The target is a DUF370 domain-containing protein from a Bacillota bacterium.

Target sequence: MFLHLGGCVVVPLEEVVTIVQIGREASSPDTAAFLKAAEKEGLVMNIAPDQASSATVTTKGVYLSSISAATLSKRARDLAPLRGGPLGATGS

Starting nanobody, numbered sequentially along its chain: QVQLVESGGGLVQAGGSLRLSCAASGRTSSIYYVGWFRQAPGKEREFVAAIRLSSGSTYYADSVKGRFTISRDNAKNTVYLQMNSLKPEDTAVYYCAADESIIFAGGYDELYDYWGQGTQVTVSS

Folding the sequences together gives this model.
């Protein structure tokens, strides 16, 4: 199963760790520090320059998308019901 | 690599105005956000305002909303803080900070990469 992030970018759902809101307001200090560390390591893929609304954290890297965290989280939950495990909407 | 110099601080009566400047030099094309912080004696440094240089989007602490305005002049590599309706509580050393990350650091000062020396603002009652 694949989560569609926009711009023809998809990620395997099993690689998704968390989906967080970004952009208009700062994330929590711990979330911001994590994302900035990932950016400095070259692990952030910005698929929506200047329009990023969400960050999808995966085991392989972080994707910045113009699709909201709420929308992507709902898509992920709708794709995951057969697994039965919780899929976090926010992380730290 | 990036140097920040604040100016425009001074002594002003309550209700007055000041305009602070933060001039950036060096590798300024790498900077995404500029923020202002302030620190009063015996208190922790606190967030005042920030601007995203590419879009001009602005962010303010609740204590200064409606009184302070952050702006930019990208041609001059300078960010301004217009401070109106000043109160004695605004007395502090004001610091300019810059961040190379596209992720907004908010008011978490440890995440800003570069800092100026500070400029004193004193508001008399």
């Amino acid at each position: 199963m694949f989560l569609h992030l926009g711009g023809c970018v998809v990620v395997p759902l099993e690689e998704v760790v968390t989906i967080v809101q970004i952009g208009r307001e700062a994330s929590s200090p711990d979330t911001a520090a994590f994302l900035k560390a990932a950016e400095k390591e070259g692990l952030v893929m910005n698929i929506a320059p200047d329009q990023a609304s969400s960050a999808t954290v995966t085991t392989k890297g972080v994707y910045l998308s113009s699709i909201s965290a709420a929308t992507l989280s709902k898509r992920a939950r709708d794709l995951a019901p057969l697994r039965g495990g919780p899929l976090g909407a926010t992380g730290s | 690599q990036v140097q920040l110099v604040e100016s425009g601080g001074g002594l002003v009566q309550a209700g007055g105005s000041l305009r602070l400047s933060c001039a950036a030099s060096g590798r300024t094309s790498s900077i995404y956000y500029v923020g202002w912080f302030r620190q009063a004696p015996g208190k922790e440094r606190e967030f005042v305002a920030a601007i995203r240089l590419s879009s001009g989007s602005t962010y303010y602490a609740d204590s200064v909303k409606g009184r302070f305005t952050i702006s930019r002049d990208n041609a001059k590599n300078t960010v301004y803080l217009q401070m109106n309706s000043l109160k004695p509580e605004d007395t502090a050393v004001y610091y300019c900070a810059a961040d190379e990350s596209i992720i907004f650091a908010g008011g978490y000062d440890e995440l800003y990469d570069y800092w100026g020396q500070g400029t004193q603002v004193t508001v008399s009652s």

All structures and effects on binding here are computed predictions, and none has been tested by experiment.

We begin in the binder's CDR3 with isoleucine in place of Phe104, whose ring rests on Glu25 and Ala26 in a target loop. The variant ranks lower than the starting design, our first parent. Its position on the target is uncertain, so we can only guess at the reason: isoleucine branches close to the backbone and may fit this spot awkwardly.

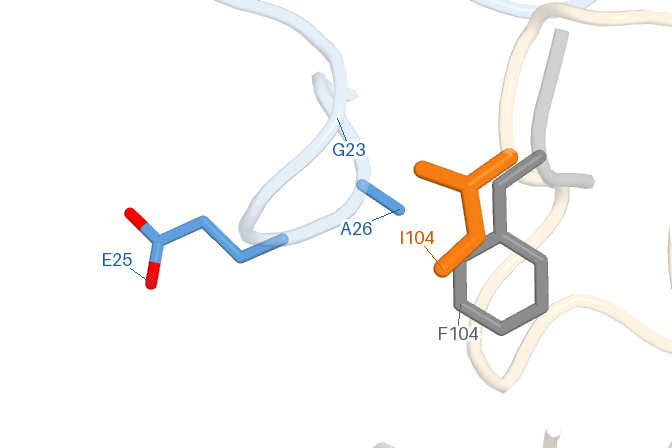
Isoleucine in place of Phe104 near the target's Glu25 and Ala26, with the old side chain gray, the new one orange and target residues blue. In every panel, a dashed line is a polar contact in that particular model; the description keeps to bonds found in a majority of the models.

Next door, we try glutamate in place of Ile103. This isoleucine lies against Ala32, Leu35 and Lys36 on a target helix, and Leu64 on a strand. The mutation is predicted to be very harmful, and no reliable complex emerges. The patch is largely nonpolar, and burying a carboxylate there probably costs more than the nearby lysine can repay.

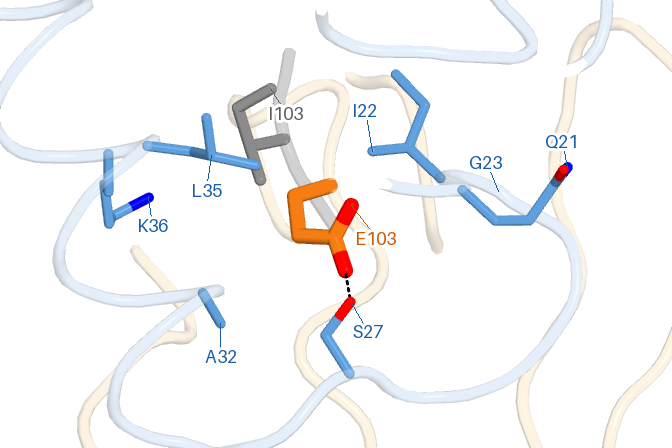
Glutamate in place of Ile103, with the target's Ala32, Leu35 and Lys36.

What about tyrosine in place of Ile103, facing that same patch? It ranks far lower than the parent, again without a trustworthy placement. Tyrosine offers plenty of nonpolar surface, but its long, flat ring and hydroxyl may not fit where a compact aliphatic side chain does.

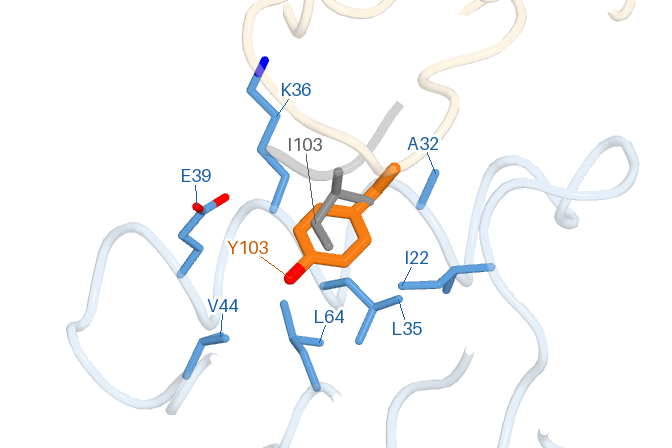
Tyrosine in place of Ile103, with the target's Leu35, Lys36 and Leu64.

Now we combine valine in place of Ile103, proline in place of Leu111 and glutamate in place of Asp113. Besides the patch under Ile103, this involves the target's Ala33 and Lys36: Leu111 touches both and makes a backbone hydrogen bond to the lysine. Asp113 only grazes the target's Lys40.

The combination is predicted to be very harmful, and its binding mode is unresolved. Valine could leave a gap and proline could distort the loop, but we cannot tell which mutation is responsible.

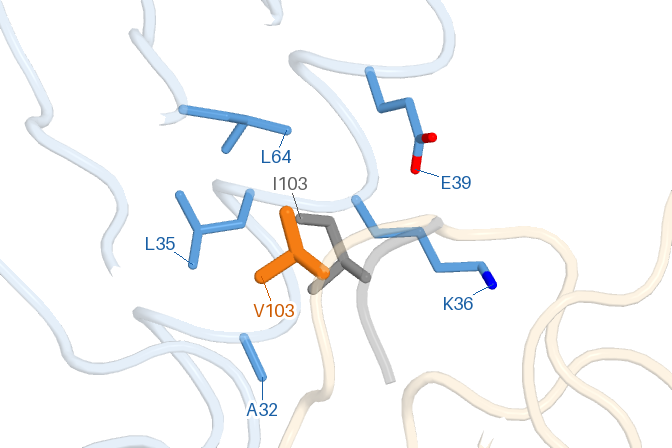
Valine in place of Ile103, with the target's Ala32, Leu35, Lys36 and Leu64.

Over in CDR2, we put tyrosine in place of Ser54, which just brushes the target's Asp50. This one ranks lower, with no dependable structure for the complex. A large ring might crowd this edge of the interface, though such a faint original contact explains little.

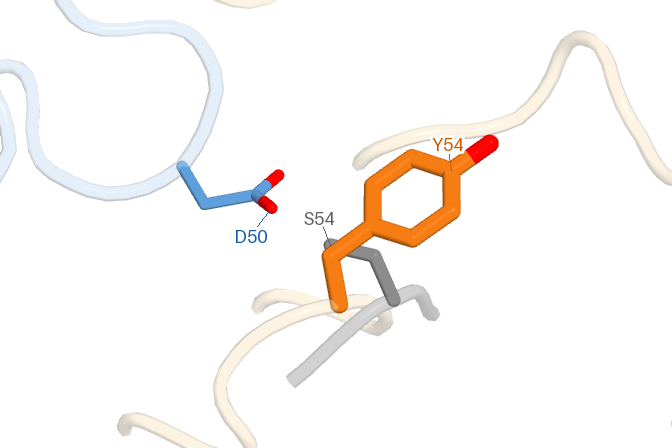
Tyrosine in place of Ser54, beside the target's Asp50.

Back in CDR3, the next trial has arginine in place of Gly107, a residue with no persistent target contact. The design ranks higher and becomes the parent.

Arg107 lies against the target's Glu25, forming a salt bridge and a backbone hydrogen bond with it. Elsewhere, a backbone hydrogen bond to the target's Lys36 appears at Ile103 and disappears at Leu111. The likely benefit is that an acidic side chain on the target now has a polar partner.

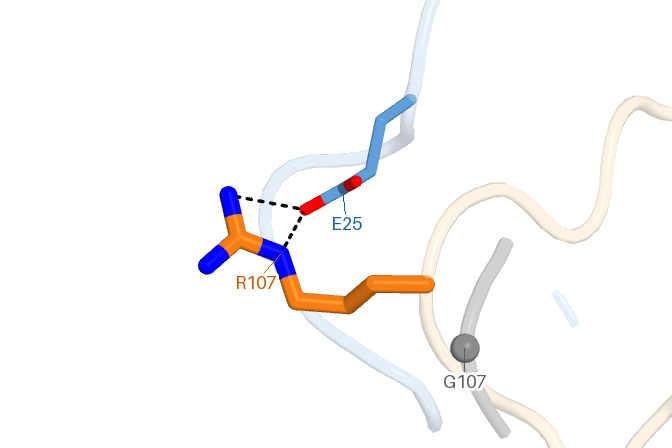
Arginine in place of Gly107, beside the target's Glu25.

On this parent we revisit tyrosine in place of Ile103. The isoleucine now contacts the target's Leu35, Lys36 and Leu64, and has that backbone bond to Lys36. Once more the variant ranks far lower and cannot be placed with confidence. The same result on both parents suggests a poor local fit for the ring.

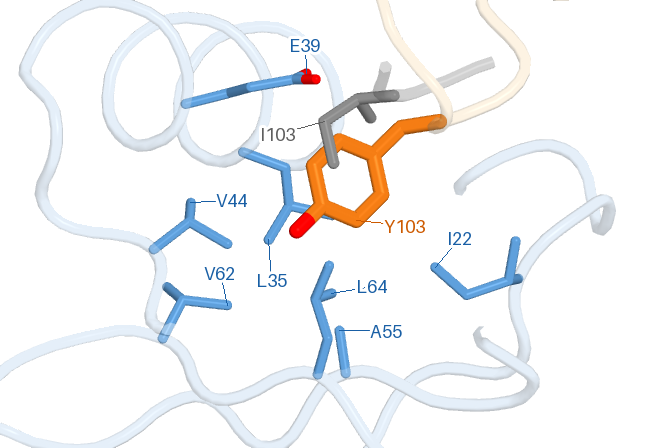
Tyrosine in place of Ile103 on the Arg107 parent, with the target's Leu35, Glu39 and Leu64.

Next come phenylalanine in place of Asp99, leucine in place of Tyr108 and arginine in place of Leu111. Asp99 forms a salt bridge with the target's Lys36, while Leu111 rests on that lysine and Ala32. Tyr108 covers the target's Glu25, Ala26, Ser28 and Pro29, hydrogen bonding to the backbone of Ala26 and Ser28.

Together they are predicted to be very harmful, leaving no credible pose. Removing an acid and adding a base near Lys36 could be unfavorable, as could losing the tyrosine, and this trial cannot separate those effects.

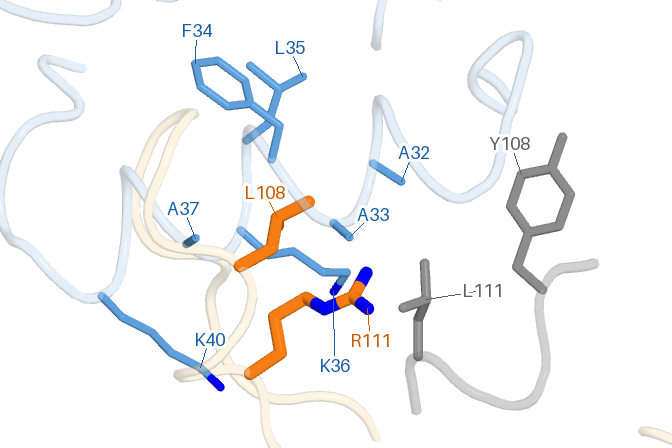
Leucine in place of Tyr108 and arginine in place of Leu111, laid onto the parent's pose near the target's Ala32, Ala33 and Lys36.

So consider leucine in place of Tyr108 alone, at the residue spanning the target's loop from Glu25 to Pro29. It ranks far lower, and the docking is again uncertain. This mutation is therefore enough for a large drop, though that does not clear its earlier companions. Leucine probably lacks both the broad ring to cover the loop and the hydroxyl to bond with its backbone.

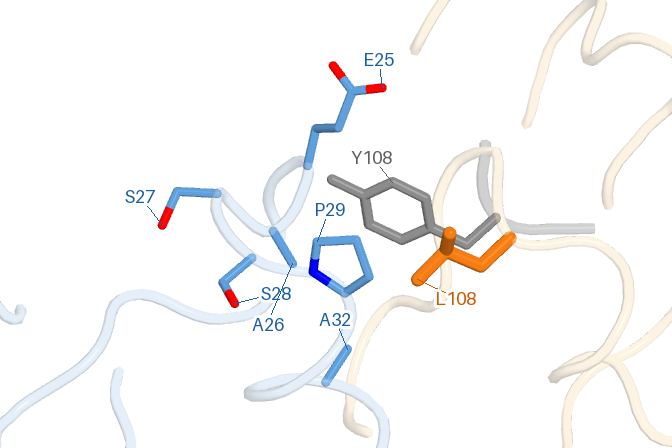
Leucine in place of Tyr108, along the target's Glu25 to Pro29.

Another combination puts histidine in place of Ser54, glycine in place of Ser101 and arginine in place of Leu111. In this parent, Ser54 hydrogen bonds to the target's Asp50, Ser101 does so to Lys36 and Glu39, and Leu111 sits against Ala32 and Lys36.

The result ranks far lower, with no settled arrangement on the target. Glycine gives up a well-placed hydroxyl and arginine brings positive charge near Lys36. Either could matter, as could the histidine.

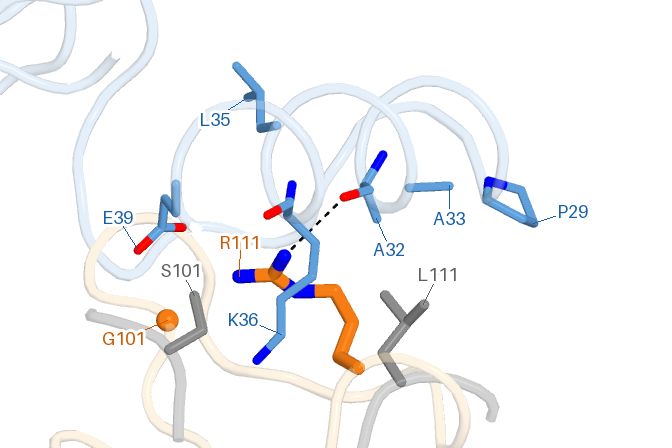
Arginine in place of Leu111 and glycine in place of Ser101, with the target's Ala32, Lys36 and Glu39.

We return to Phe104, now lying against the target's Arg24 and Glu25, and put glutamine in its place. The mutation is predicted to be harmful.

Gln104 touches Arg24 and hydrogen bonds to its backbone. Leu111 regains its backbone bond to the target's Lys36, and Asp113 gains a salt bridge to it. However, Ser54 loses its bond to Asp50, Ile102 its contact with Asn46, and Ile103 its backbone bond to Lys36. A flexible polar side chain here may let the loop settle less favorably, despite the new bonds.

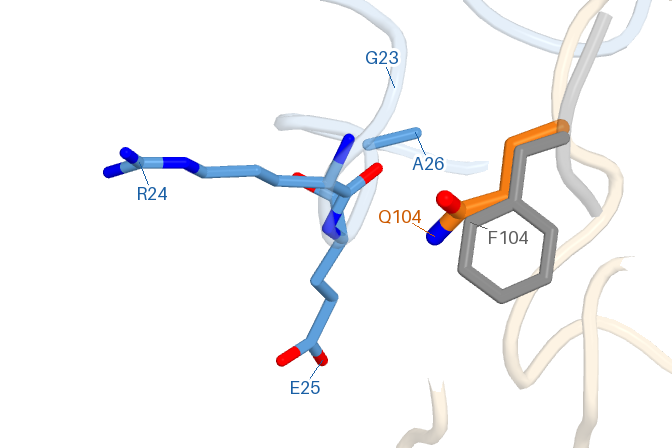
Glutamine in place of Phe104, with the target's Arg24 and Glu25.

In CDR2 we try lysine in place of Arg52, which hydrogen bonds to the backbone of the target's Asp50. The ranking is about unchanged, and we keep the parent. Lysine preserves that bond, lies against Asp50 and adds a salt bridge to it. Either long, basic side chain seems to serve, and the added contacts bring no evident gain.

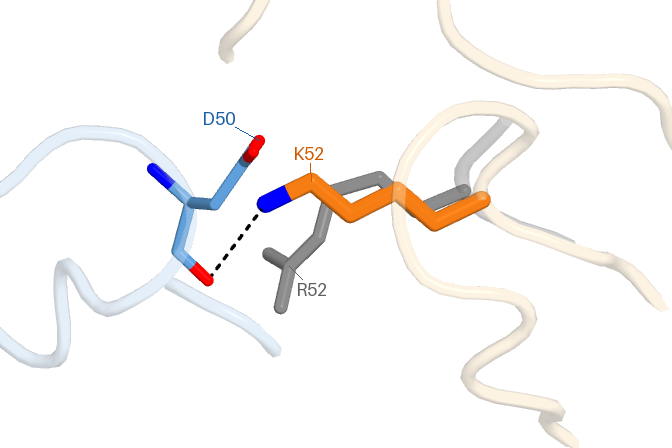
Lysine in place of Arg52, beside the target's Asp50.

Nearby, we put glycine in place of Ser55, which only skims the target's Asp50. This is predicted to be harmless, but offers no advantage, so the parent stays. Glycine makes no lasting contact, while Arg52 comes to rest on the target's Gln51 and Ser57 hydrogen bonds to it. The Ser55 side chain appears dispensable.

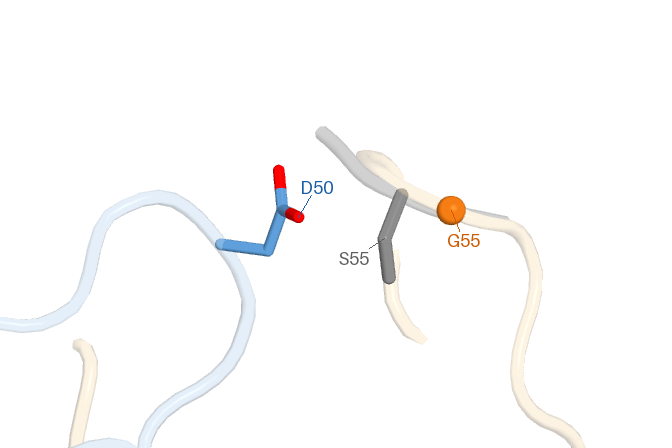
Glycine in place of Ser55, near the target's Asp50.

Now take proline in place of Phe104, again replacing the ring that rests on the target's Arg24 and Glu25. This design ranks far higher, and we carry it forward as the parent.

Pro104 nestles against the target's Ile22 and Arg24. Tyr108 gains contact with Ala32, although Ser54 loses its bond to Asp50. Proline restricts the backbone and may hold CDR3 in a shape that suits the target. Since isoleucine and glutamine both ranked below phenylalanine, simply removing the aromatic ring does not explain the gain.

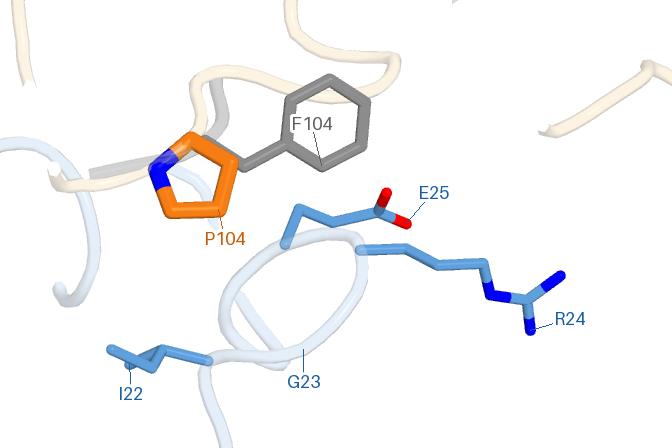
Proline in place of Phe104, with the target's Ile22, Arg24 and Glu25.

We then combine glycine in place of Ser55, serine in place of Arg107 and aspartate in place of Glu110. Ser55 and Glu110 make only glancing contacts, with the target's Gln51 and Pro29 respectively. Arg107 lies against Glu25 and forms a salt bridge with it. The set is predicted to be helpful, and all three mutations enter the parent.

Ser107 hydrogen bonds to Glu25 through both side chain and backbone, while Gly55 and Asp110 have no sustained target contact. We cannot credit any one mutation, but Glu25 apparently does not need a positively charged partner.

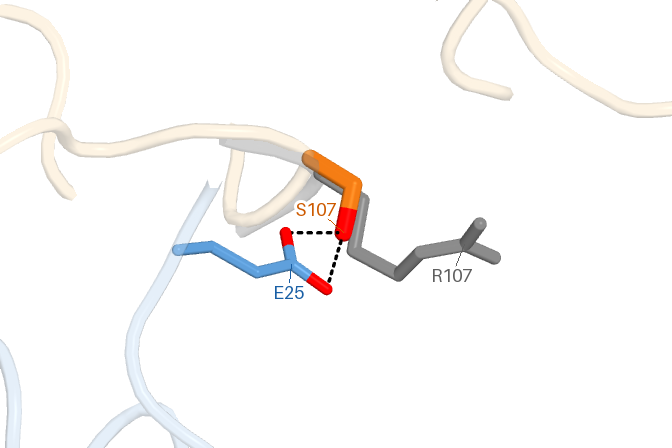
Serine in place of Arg107, beside the target's Glu25.

Our next mutation is arginine in place of Ser101, the serine that touches the target's Lys36 and hydrogen bonds to both it and Glu39. The variant ranks far lower.

Arginine lies along Lys36, Glu39 and Lys40 but makes neither of the serine's bonds. Ile103 gains a backbone bond to Glu39, and Tyr108 loses its bond to the backbone of the target's Ser27. A bulky cation beside these lysines is probably a poor substitute for a small hydroxyl that can both donate and accept.

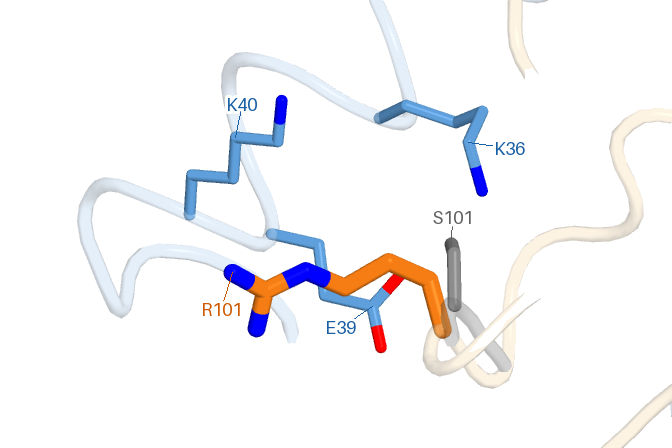
Arginine in place of Ser101, with the target's Lys36, Glu39 and Lys40.

In CDR1, we try glutamine in place of Tyr33, which scarcely reaches the target's Gln51. It is predicted to be very harmful.

Gln33 has no stable target contact. Ser101 and Ile103 lose their hydrogen bonds to the target's Lys36, while Leu111 gains a backbone bond to it. The tyrosine's own contact cannot explain so large a drop; perhaps its ring supports CDR3 from within the binder.

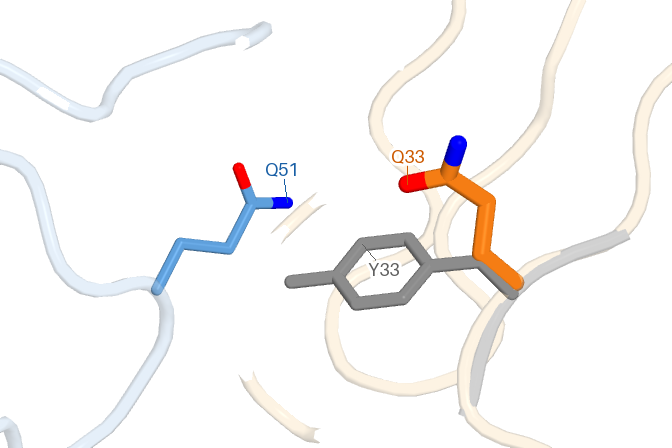
Glutamine in place of Tyr33, near the target's Gln51.

The best design overall therefore carries glycine in place of Ser55, proline in place of Phe104, serine in place of Gly107 and aspartate in place of Glu110. It ranks far higher than the start, and its interface is predicted with confidence.

Final sequence: QVQLVESGGGLVQAGGSLRLSCAASGRTSSIYYVGWFRQAPGKEREFVAAIRLSGGSTYYADSVKGRFTISRDNAKNTVYLQMNSLKPEDTAVYYCAADESIIPAGSYDDLYDYWGQGTQVTVSS

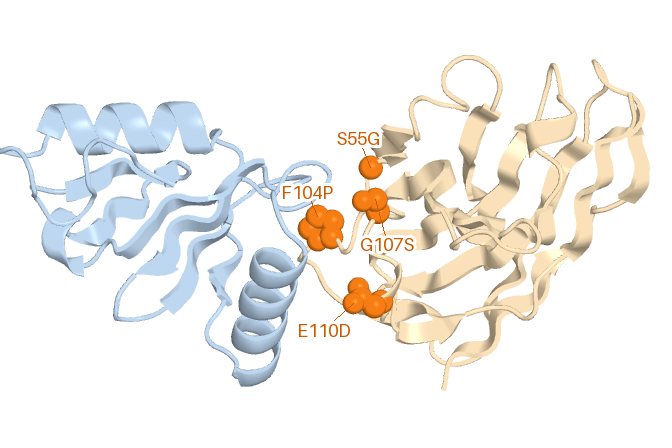
The final complex, with the target pale blue, the binder pale orange and the side chains that differ from the start as orange spheres.

So what does this target want? The predictions favor a CDR3 that grips both its helix and the preceding loop. At the helix, they favor the binder's Ile103 against Leu35, Lys36 and Leu64, and the small hydroxyl of Ser101 between Lys36 and Glu39. Asp99 and Leu111 also engage Lys36, though neither was changed alone, and the untested Ile102 reaches Glu39, Asn46 and Leu64.

At the target's loop, the predictions favor a rigid proline at binder position 104, a hydrogen-bonding partner for Glu25 at 107, and Tyr108 for its broad ring and bonds to the target backbone. In CDR2, Tyr59 rests on the target's Arg24, Ser57 bonds to Gln51, either arginine or lysine at 52 suits Asp50, and position 55 needs no side chain.

The predictions argue against an acid or a large ring at binder position 103, isoleucine or glutamine at 104, leucine at 108, arginine at 101 and tyrosine at 54. They also favor keeping Tyr33, even though it hardly meets the target.